The binder, an antibody Fv, covers a mostly helical patch on urease subunit gamma from Jannaschia sp., where charged side chains mix with nonpolar ones and loops border the helices. Nothing here was measured: all structures and binding effects are computational predictions.

Target sequence: MNLTPREKDKLLISLAAMVARGRLERGCKLNHPEAIALITDYVVEGARDGRAVADLMEAGAHVITADQCMDGIAAMIHDVQVEATFPDGTKLVTVHHPIR

Starting design: VH: QVQLQQSGPEDVKPGASVKISCKASGYKKRARYWTFNWVKQSPGKGLEWLAHIGIYNAKKYNPSLKSRATLTVDKSSSTVYLELRSLTSEDSSVYYCARNDLFLSFTIMDYWGQGTTVTVSS VL: DIVMTQTPSSLPVSLGDQASISCRSSQSLEDDDGTNYLEWYLQKPGQSPKLLIYKASNRFSGVPDRFSGSGSGTDFTLKISRVEAEDLGIYYCFQSDDDDGTFGAGTKLELK

Structure prediction before any mutation:
Amino acid sequence: MNLTPREKDKLLISLAAMVARGRLERGCKLNHPEAIALITDYVVEGARDGRAVADLMEAGAHVITADQCMDGIAAMIHDVQVEATFPDGTKLVTVHHPIR
Amino acid sequence: QVQLQQSGPEDVKPGASVKISCKASGYKKRARYWTFNWVKQSPGKGLEWLAHIGIYNAKKYNPSLKSRATLTVDKSSSTVYLELRSLTSEDSSVYYCARNDLFLSFTIMDYWGQGTTVTVSS
Amino acid sequence: DIVMTQTPSSLPVSLGDQASISCRSSQSLEDDDGTNYLEWYLQKPGQSPKLLIYKASNRFSGVPDRFSGSGSGTDFTLKISRVEAEDLGIYYCFQSDDDDGTFGAGTKLELK
């Protein structure tokens, strides 16, 4: 594949999220990068679906719960910052306190 | 636009089990982001939240169910199930399913099923 | 465990009256960004509950503008500016913290 670094990063996030979803379906607890990937993927896909930044910031904190993660992961992740492409341009979405 | 169709009424004896279904139909473009709640309404009492299933199958139950409940999902048919075991007369109620669309708010239940009446009688 | 207290339990009205229903929570429902996660539902006899108000003050799609919600923190109010016959029923406030939801006991809006 001859993709830009940004395009490669987006593909890796999507793949990591697919792996994380598969692990949740099997009853595995998420580790740190899996939790980040799921939240990031949610935001990226929501931007593609045309949701507003404010809605994604709010909803992104309710994608996964602390019970779905390994011990300590929720406390370690204070914010998730996602550069996402919206119909009207690229914007920064910050999900505060993302795992509750 | 979205409709939640619940299974029909149940008349059962004490100690039996019941499995209530809730099938989502209509516009389902982003159905992968839907979560579902079950809400109980006993005669002469208000609404009581019972159970929740999240977008990635996180399942939570009100302790009042005393581990007698099981949530399951059939994603191919867009159907959520609530199984209640070891029924008593106190379980005689109307049971509602309700959808949350995580893009709207994590707390709202914007579409409700018609309710399933469970009657436990000797 | 959040306790939701609704007052009054019954509210007799005449058509055209203004009605006011109170909901108090044992803990603040306000998030760090100032958003209050409090909903109001109406259940008419023989029907499923219907969402009226979300995030304390936002009317859900199709809800008449005679319904308004207000309040913050622990104290919330639902107002109906001019009660119509279709408004009769039981009103519930609701809060949710992720997967742990609590309804108020309900307020029955009924004719005198």

Binder residues are marked HC (heavy chain) or LC (light chain), and unmarked residues are the target's. Numbering is sequential along each chain. Each mutant is made from, and compared with, the best design so far.

## Mutant 1

Problem: Does HC L102Y with LC T35H strengthen the binder's hold?

Solution: Yes, predicted binding strengthens, and both mutations carry forward. In CDR-H3, HC Leu102 packs against Tyr42 and Ala59, whereas tyrosine only grazes them and Arg51. LC His35 gains packing on Glu58, which threonine lacks. Either mutation could be responsible.

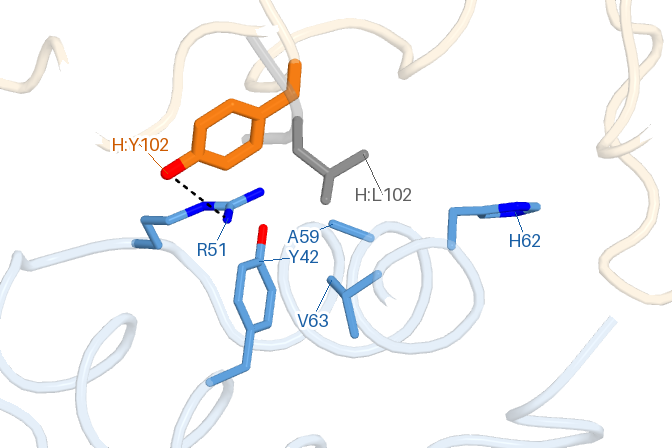
HC L102Y near Tyr42, Arg51, Ala59 and His62, with the old side chain gray, the new orange and target residues blue. Only one of the repeated predictions is pictured each time, with dashes for its possible hydrogen bonds; the text counts only contacts that most of the models share.

## Mutant 2

Problem: Would the binder bind better or worse after HC Y102V?

Solution: Worse, the model suggests. Valine packs against Tyr42 and makes a backbone hydrogen bond to Arg51, but HC Tyr33 loses its packing on Asp49, and LC Asp98 on His62. The larger ring may support neighbouring contacts.

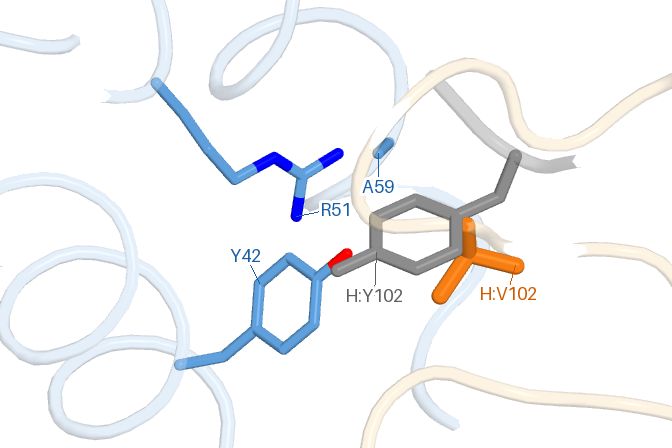
HC Y102V beside Tyr42, Arg51 and Ala59.

## Mutant 3

Problem: Is HC Y102W enhancing, neutral or detrimental for affinity?

Solution: Neutral, as predicted, so tyrosine stays. Tryptophan reaches His62 and Val63 and makes a backbone hydrogen bond to Arg51, while HC Tyr56 loses its bond to Gln68. The changes plausibly cancel.

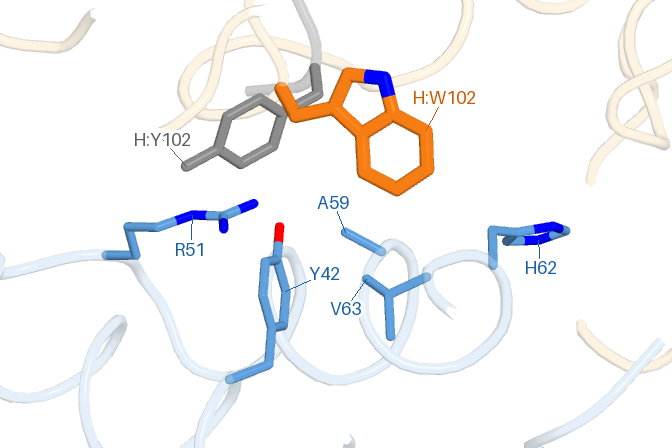
HC Y102W near Arg51, His62 and Val63.

## Mutant 4

Problem: Do LC D31A and LC K55N tighten binding?

Solution: No, computed binding weakens. Two salt bridges vanish, LC Asp31 to Arg100 and LC Lys55 to Glu58. Neither uncharged replacement keeps a steady contact, suggesting that at least one charge pair matters.

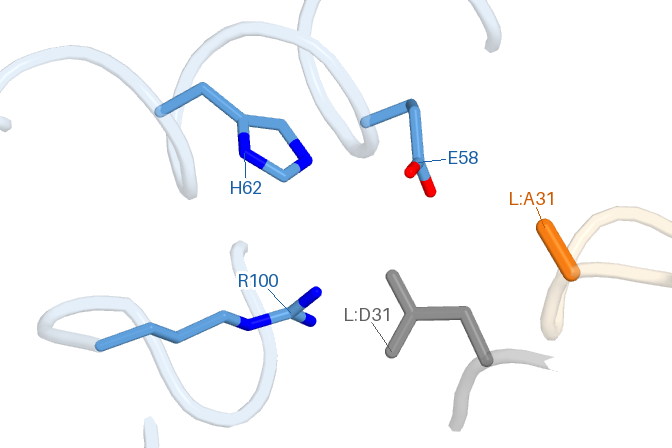
LC D31A with Glu58, His62 and Arg100.

## Mutant 5

Problem: Would binding be better or worse after HC I55M and HC Y102R?

Solution: Far worse, in the prediction. Both original residues lightly touch Tyr42, but the mutant has no reliable pose to interpret. Arginine near Arg51 might be repelled, though the methionine could also be responsible.

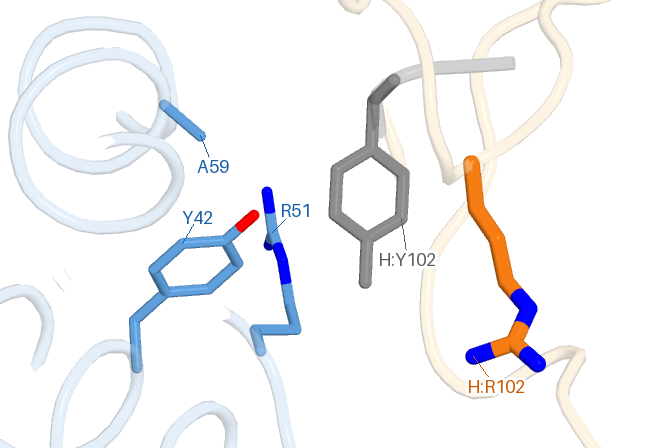
HC Y102R overlaid on the earlier pose, with Tyr42, Arg51 and Ala59.

## Mutant 6

Problem: Classify HC F106M with LC Y37L: enhancing, neutral or detrimental?

Solution: Detrimental to predicted affinity. Methionine loses the packing of HC Phe106 on His62. Leucine, lacking the hydroxyl of LC Tyr37, cannot hydrogen-bond to Glu58 and scarcely reaches it. The binder shifts, and HC Arg32 and HC Tyr33 release Asp49.

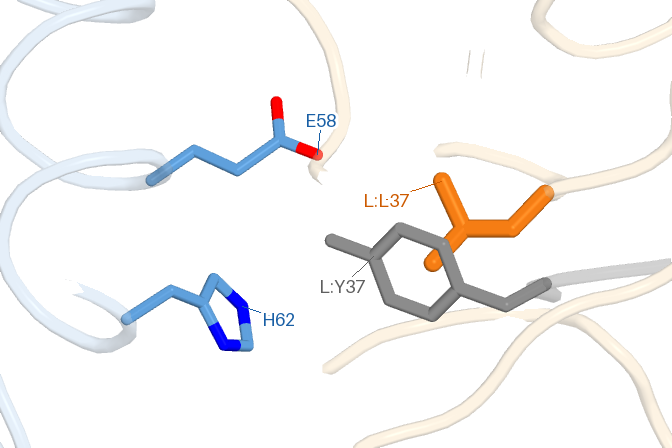
LC Y37L beside Glu58 and His62.

## Mutant 7

Problem: Does HC F106W strengthen the binder's grip?

Solution: Yes, modelled binding strengthens, and the mutation is kept. Phenylalanine packs only on His62, while tryptophan also covers Glu58 and hydrogen-bonds to His62. Its broader ring and NH group seem to suit this polar spot. HC Tyr33 also gains hydrogen bonds to the Glu45 and Gly46 backbone.

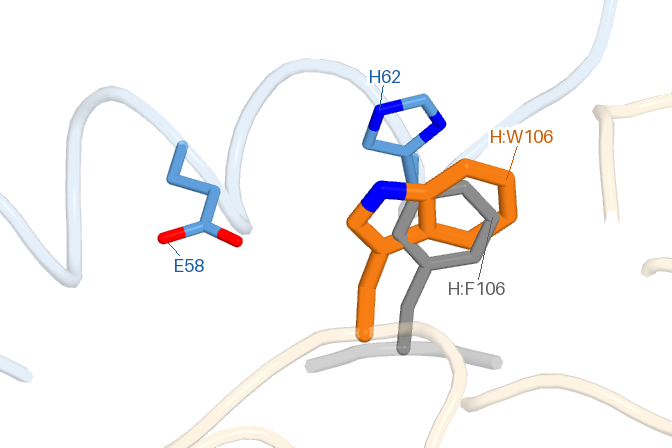
HC F106W with Glu58 and His62.

## Mutant 8

Problem: Would the binder bind better or worse after HC Y102F and HC F103W?

Solution: Worse, by prediction. HC Phe102 packs more widely but drops tyrosine's hydrogen bond to the His62 backbone. HC Trp103 extends from Arg51 onto Asp49, while HC Tyr33 loses its Asp49 packing and its bonds to Glu45 and Gly46.

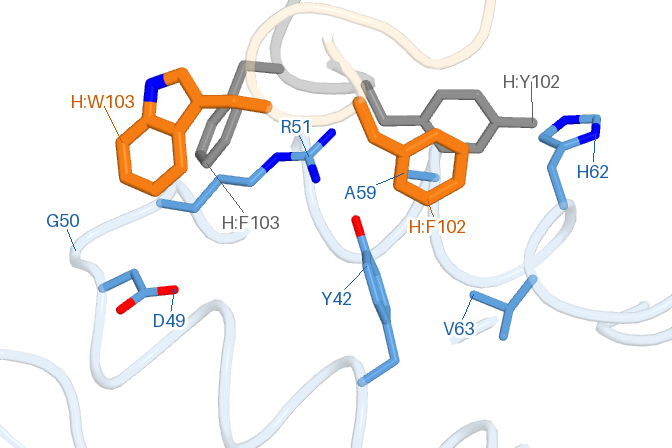
HC Y102F and HC F103W near Asp49, Arg51, Ala59 and His62.

## Mutant 9

Problem: Are HC Y33S and HC Y56S together enhancing, neutral or detrimental?

Solution: Strongly detrimental, as computed, with no dependable pose. Before mutation, HC Tyr33 lies against Tyr42 and Asp49, and HC Tyr56 against Arg21, Leu38, Val63 and Ile64. Serine is probably too small to replace so much surface.

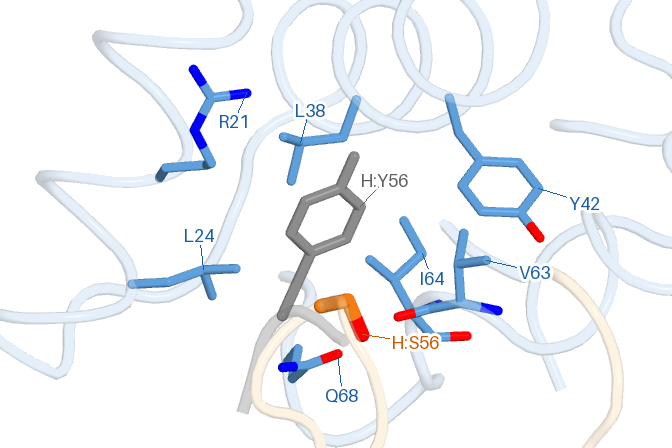
HC Y56S overlaid on the earlier pose, with Arg21, Leu38, Val63 and Ile64.

## Mutant 10

Problem: Do HC N57D and HC W106V strengthen the interaction?

Solution: No, binding is expected to weaken. HC position 57 just brushes Gln68 either way. Valine packs on Glu58, Ala59 and His62 but cannot supply tryptophan's hydrogen bond, a plausible cost. HC Tyr33 again loses its bonds to Glu45 and Gly46.

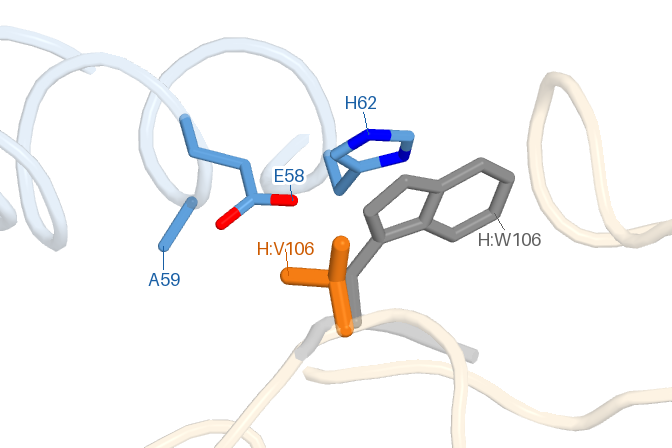
HC W106V with Glu58, Ala59 and His62.

## Mutant 11

Problem: Would the binder bind better or worse after HC F103W alone?

Solution: Worse, the model indicates. Tryptophan adds Asp49 to phenylalanine's contact with Arg51, but the pose moves. HC Tyr33 loses its bonds to Glu45 and Gly46, and HC Tyr56 leaves Ile64. The extra bulk seems disruptive and could account for mutant 8.

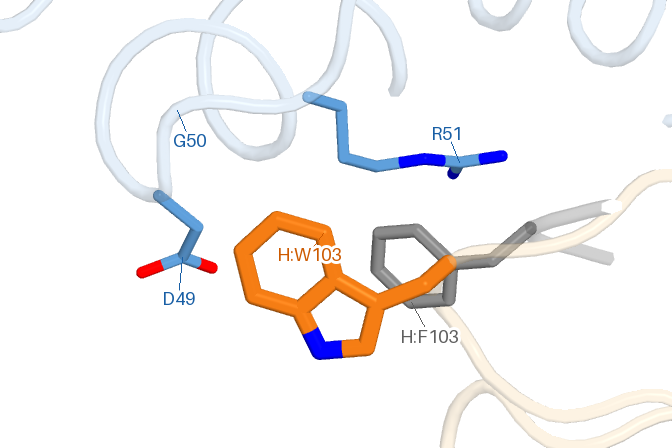
HC F103W beside Asp49, Gly50 and Arg51.

## Mutant 12

Problem: Classify HC R32L with HC Y102E: enhancing, neutral or detrimental?

Solution: Highly detrimental to modelled affinity. Leucine forfeits the salt bridge from HC Arg32 to Asp49. In the best design so far, HC Tyr102 packs on Ala59 and His62 and hydrogen-bonds to Arg51 and His62, whereas glutamate merely grazes Arg51.

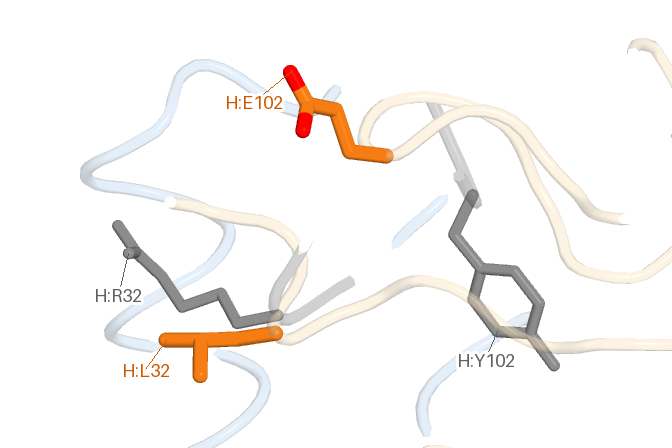
HC Y102E and HC R32L, with the old binder overlaid on the new pose and no target residue in range.

## Mutant 13

Problem: Do HC Y33L and HC A58T improve the binder's hold?

Solution: No, predicted binding is much weaker, and no trustworthy pose emerges. HC Ala58 only skims Val63, Thr65 and Gln68. Leucine cannot reproduce the side-chain hydrogen bonding of HC Tyr33 around Glu45, Gly46 and Asp49, making it the likelier, though unproven, cause.

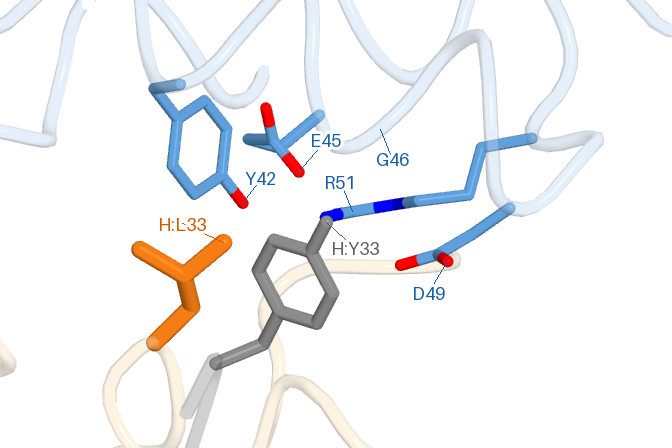
HC Y33L with Tyr42, Glu45, Gly46 and Asp49.

## Mutant 14

Problem: Would binding be better or worse after HC F103D and LC D32L?

Solution: Better, as predicted, and both mutations carry forward. LC Leu32 packs against His97, which aspartate hardly reaches. HC Asp103 gives up packing on Arg51 and sits near the like-charged Asp55, while HC Arg30 settles against Arg51. The new packing may outweigh these repulsions, but neither mutation is tested alone.

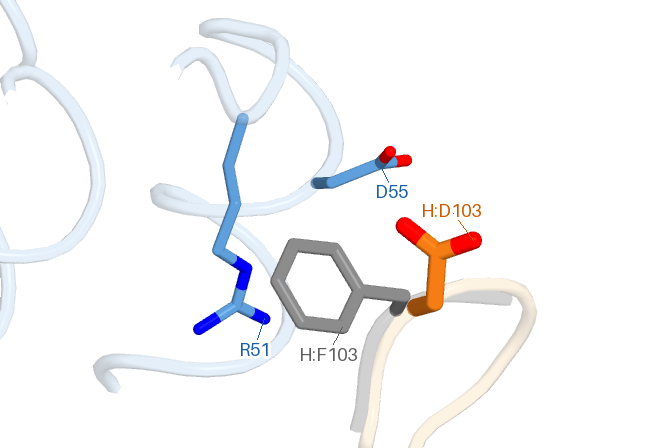
HC F103D with Arg51 and Asp55.

## Mutant 15

Problem: Are HC Y102E and LC D33N together enhancing, neutral or detrimental?

Solution: Strongly detrimental, in the model. Asparagine removes a negative charge near Glu58, which ought to help. However, HC Glu102 loses tyrosine's hold on Ala59 and His62, and HC Arg30 and HC Tyr33 leave Arg51.

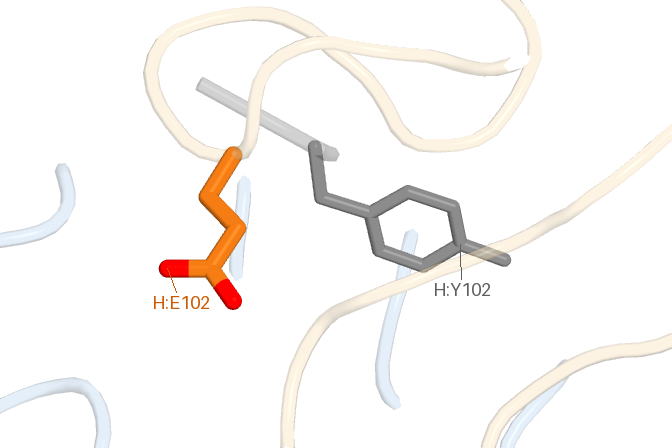
HC Y102E, with the old binder overlaid on the new pose and no target residue in range.

## Mutant 16

Problem: Does HC G54R with HC Y102E strengthen binding?

Solution: No, predicted binding stays roughly level, and neither mutation is kept. HC Glu102 has no steady contact, but HC Arg54 hydrogen-bonds to the His62 backbone, which glycine does not. New salt bridges may also compensate: HC Lys60 to Asp67, HC Lys75 to Glu25 and HC Asp103 to Arg51.

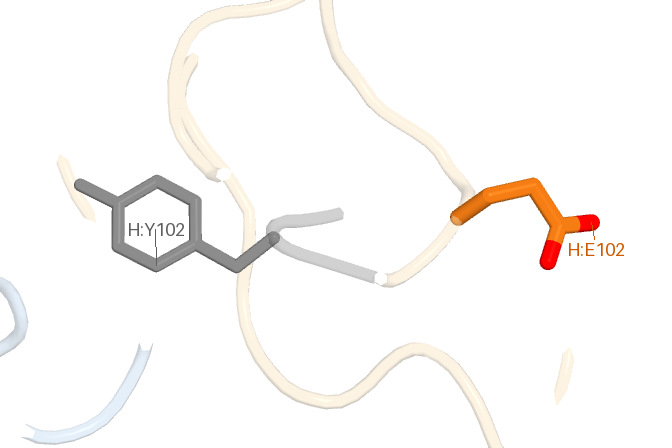
HC Y102E, with the old binder laid over the new pose and no target residue close enough to draw.

## Mutant 17

Problem: Would the binder bind better or worse after HC A31F and HC Y102E?

Solution: Far worse, as computed. HC position 31 has no steady contact either way. Glutamate trades tyrosine's Ala59 and His62 contacts for a hydrogen bond to Tyr42 and a salt bridge to Arg51. These contacts do not readily explain so large a drop.

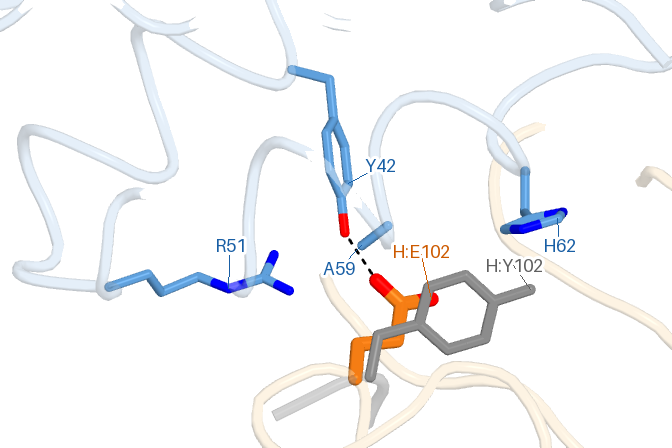
HC Y102E with Tyr42, Arg51, Ala59 and His62.

## What the target wants

The best design overall is mutant 14, carrying HC L102Y, HC F103D, HC F106W, LC D32L and LC T35H. It is predicted to bind far better than the start, with moderate confidence in the interface.

Final design: VH: QVQLQQSGPEDVKPGASVKISCKASGYKKRARYWTFNWVKQSPGKGLEWLAHIGIYNAKKYNPSLKSRATLTVDKSSSTVYLELRSLTSEDSSVYYCARNDYDLSWTIMDYWGQGTTVTVSS VL: DIVMTQTPSSLPVSLGDQASISCRSSQSLEDLDGHNYLEWYLQKPGQSPKLLIYKASNRFSGVPDRFSGSGSGTDFTLKISRVEAEDLGIYYCFQSDDDDGTFGAGTKLELK

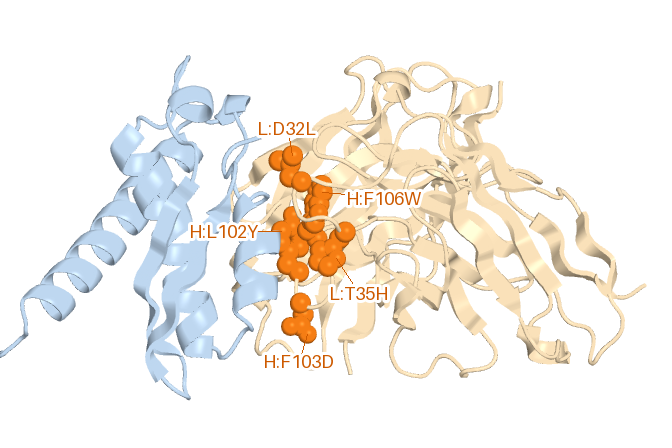
The final complex, with the target pale blue, the binder pale orange and changed side chains as orange spheres.

The predictions favor large aromatics that can also hydrogen-bond: HC Tyr33 by Tyr42 and Asp49, HC Tyr56 by Leu38 and Val63, HC Tyr102 by Ala59 and His62, and HC Trp106 and LC Tyr37 by Glu58. Of these, HC Trp106 is the only gain shown by a single mutation.

Around them, the predictions favor keeping opposite charges paired: HC Arg32 with Asp49, LC Lys55 with Glu58 and LC Asp31 with Arg100. Leucine at LC 32 appears to suit His97.

They argue against shrinking these aromatics or placing tryptophan at HC 103. Charge at HC 102 also looks risky, with every such mutant faring far worse except the one carrying HC G54R. A residue's added contacts can mislead, so check what its neighbours lose.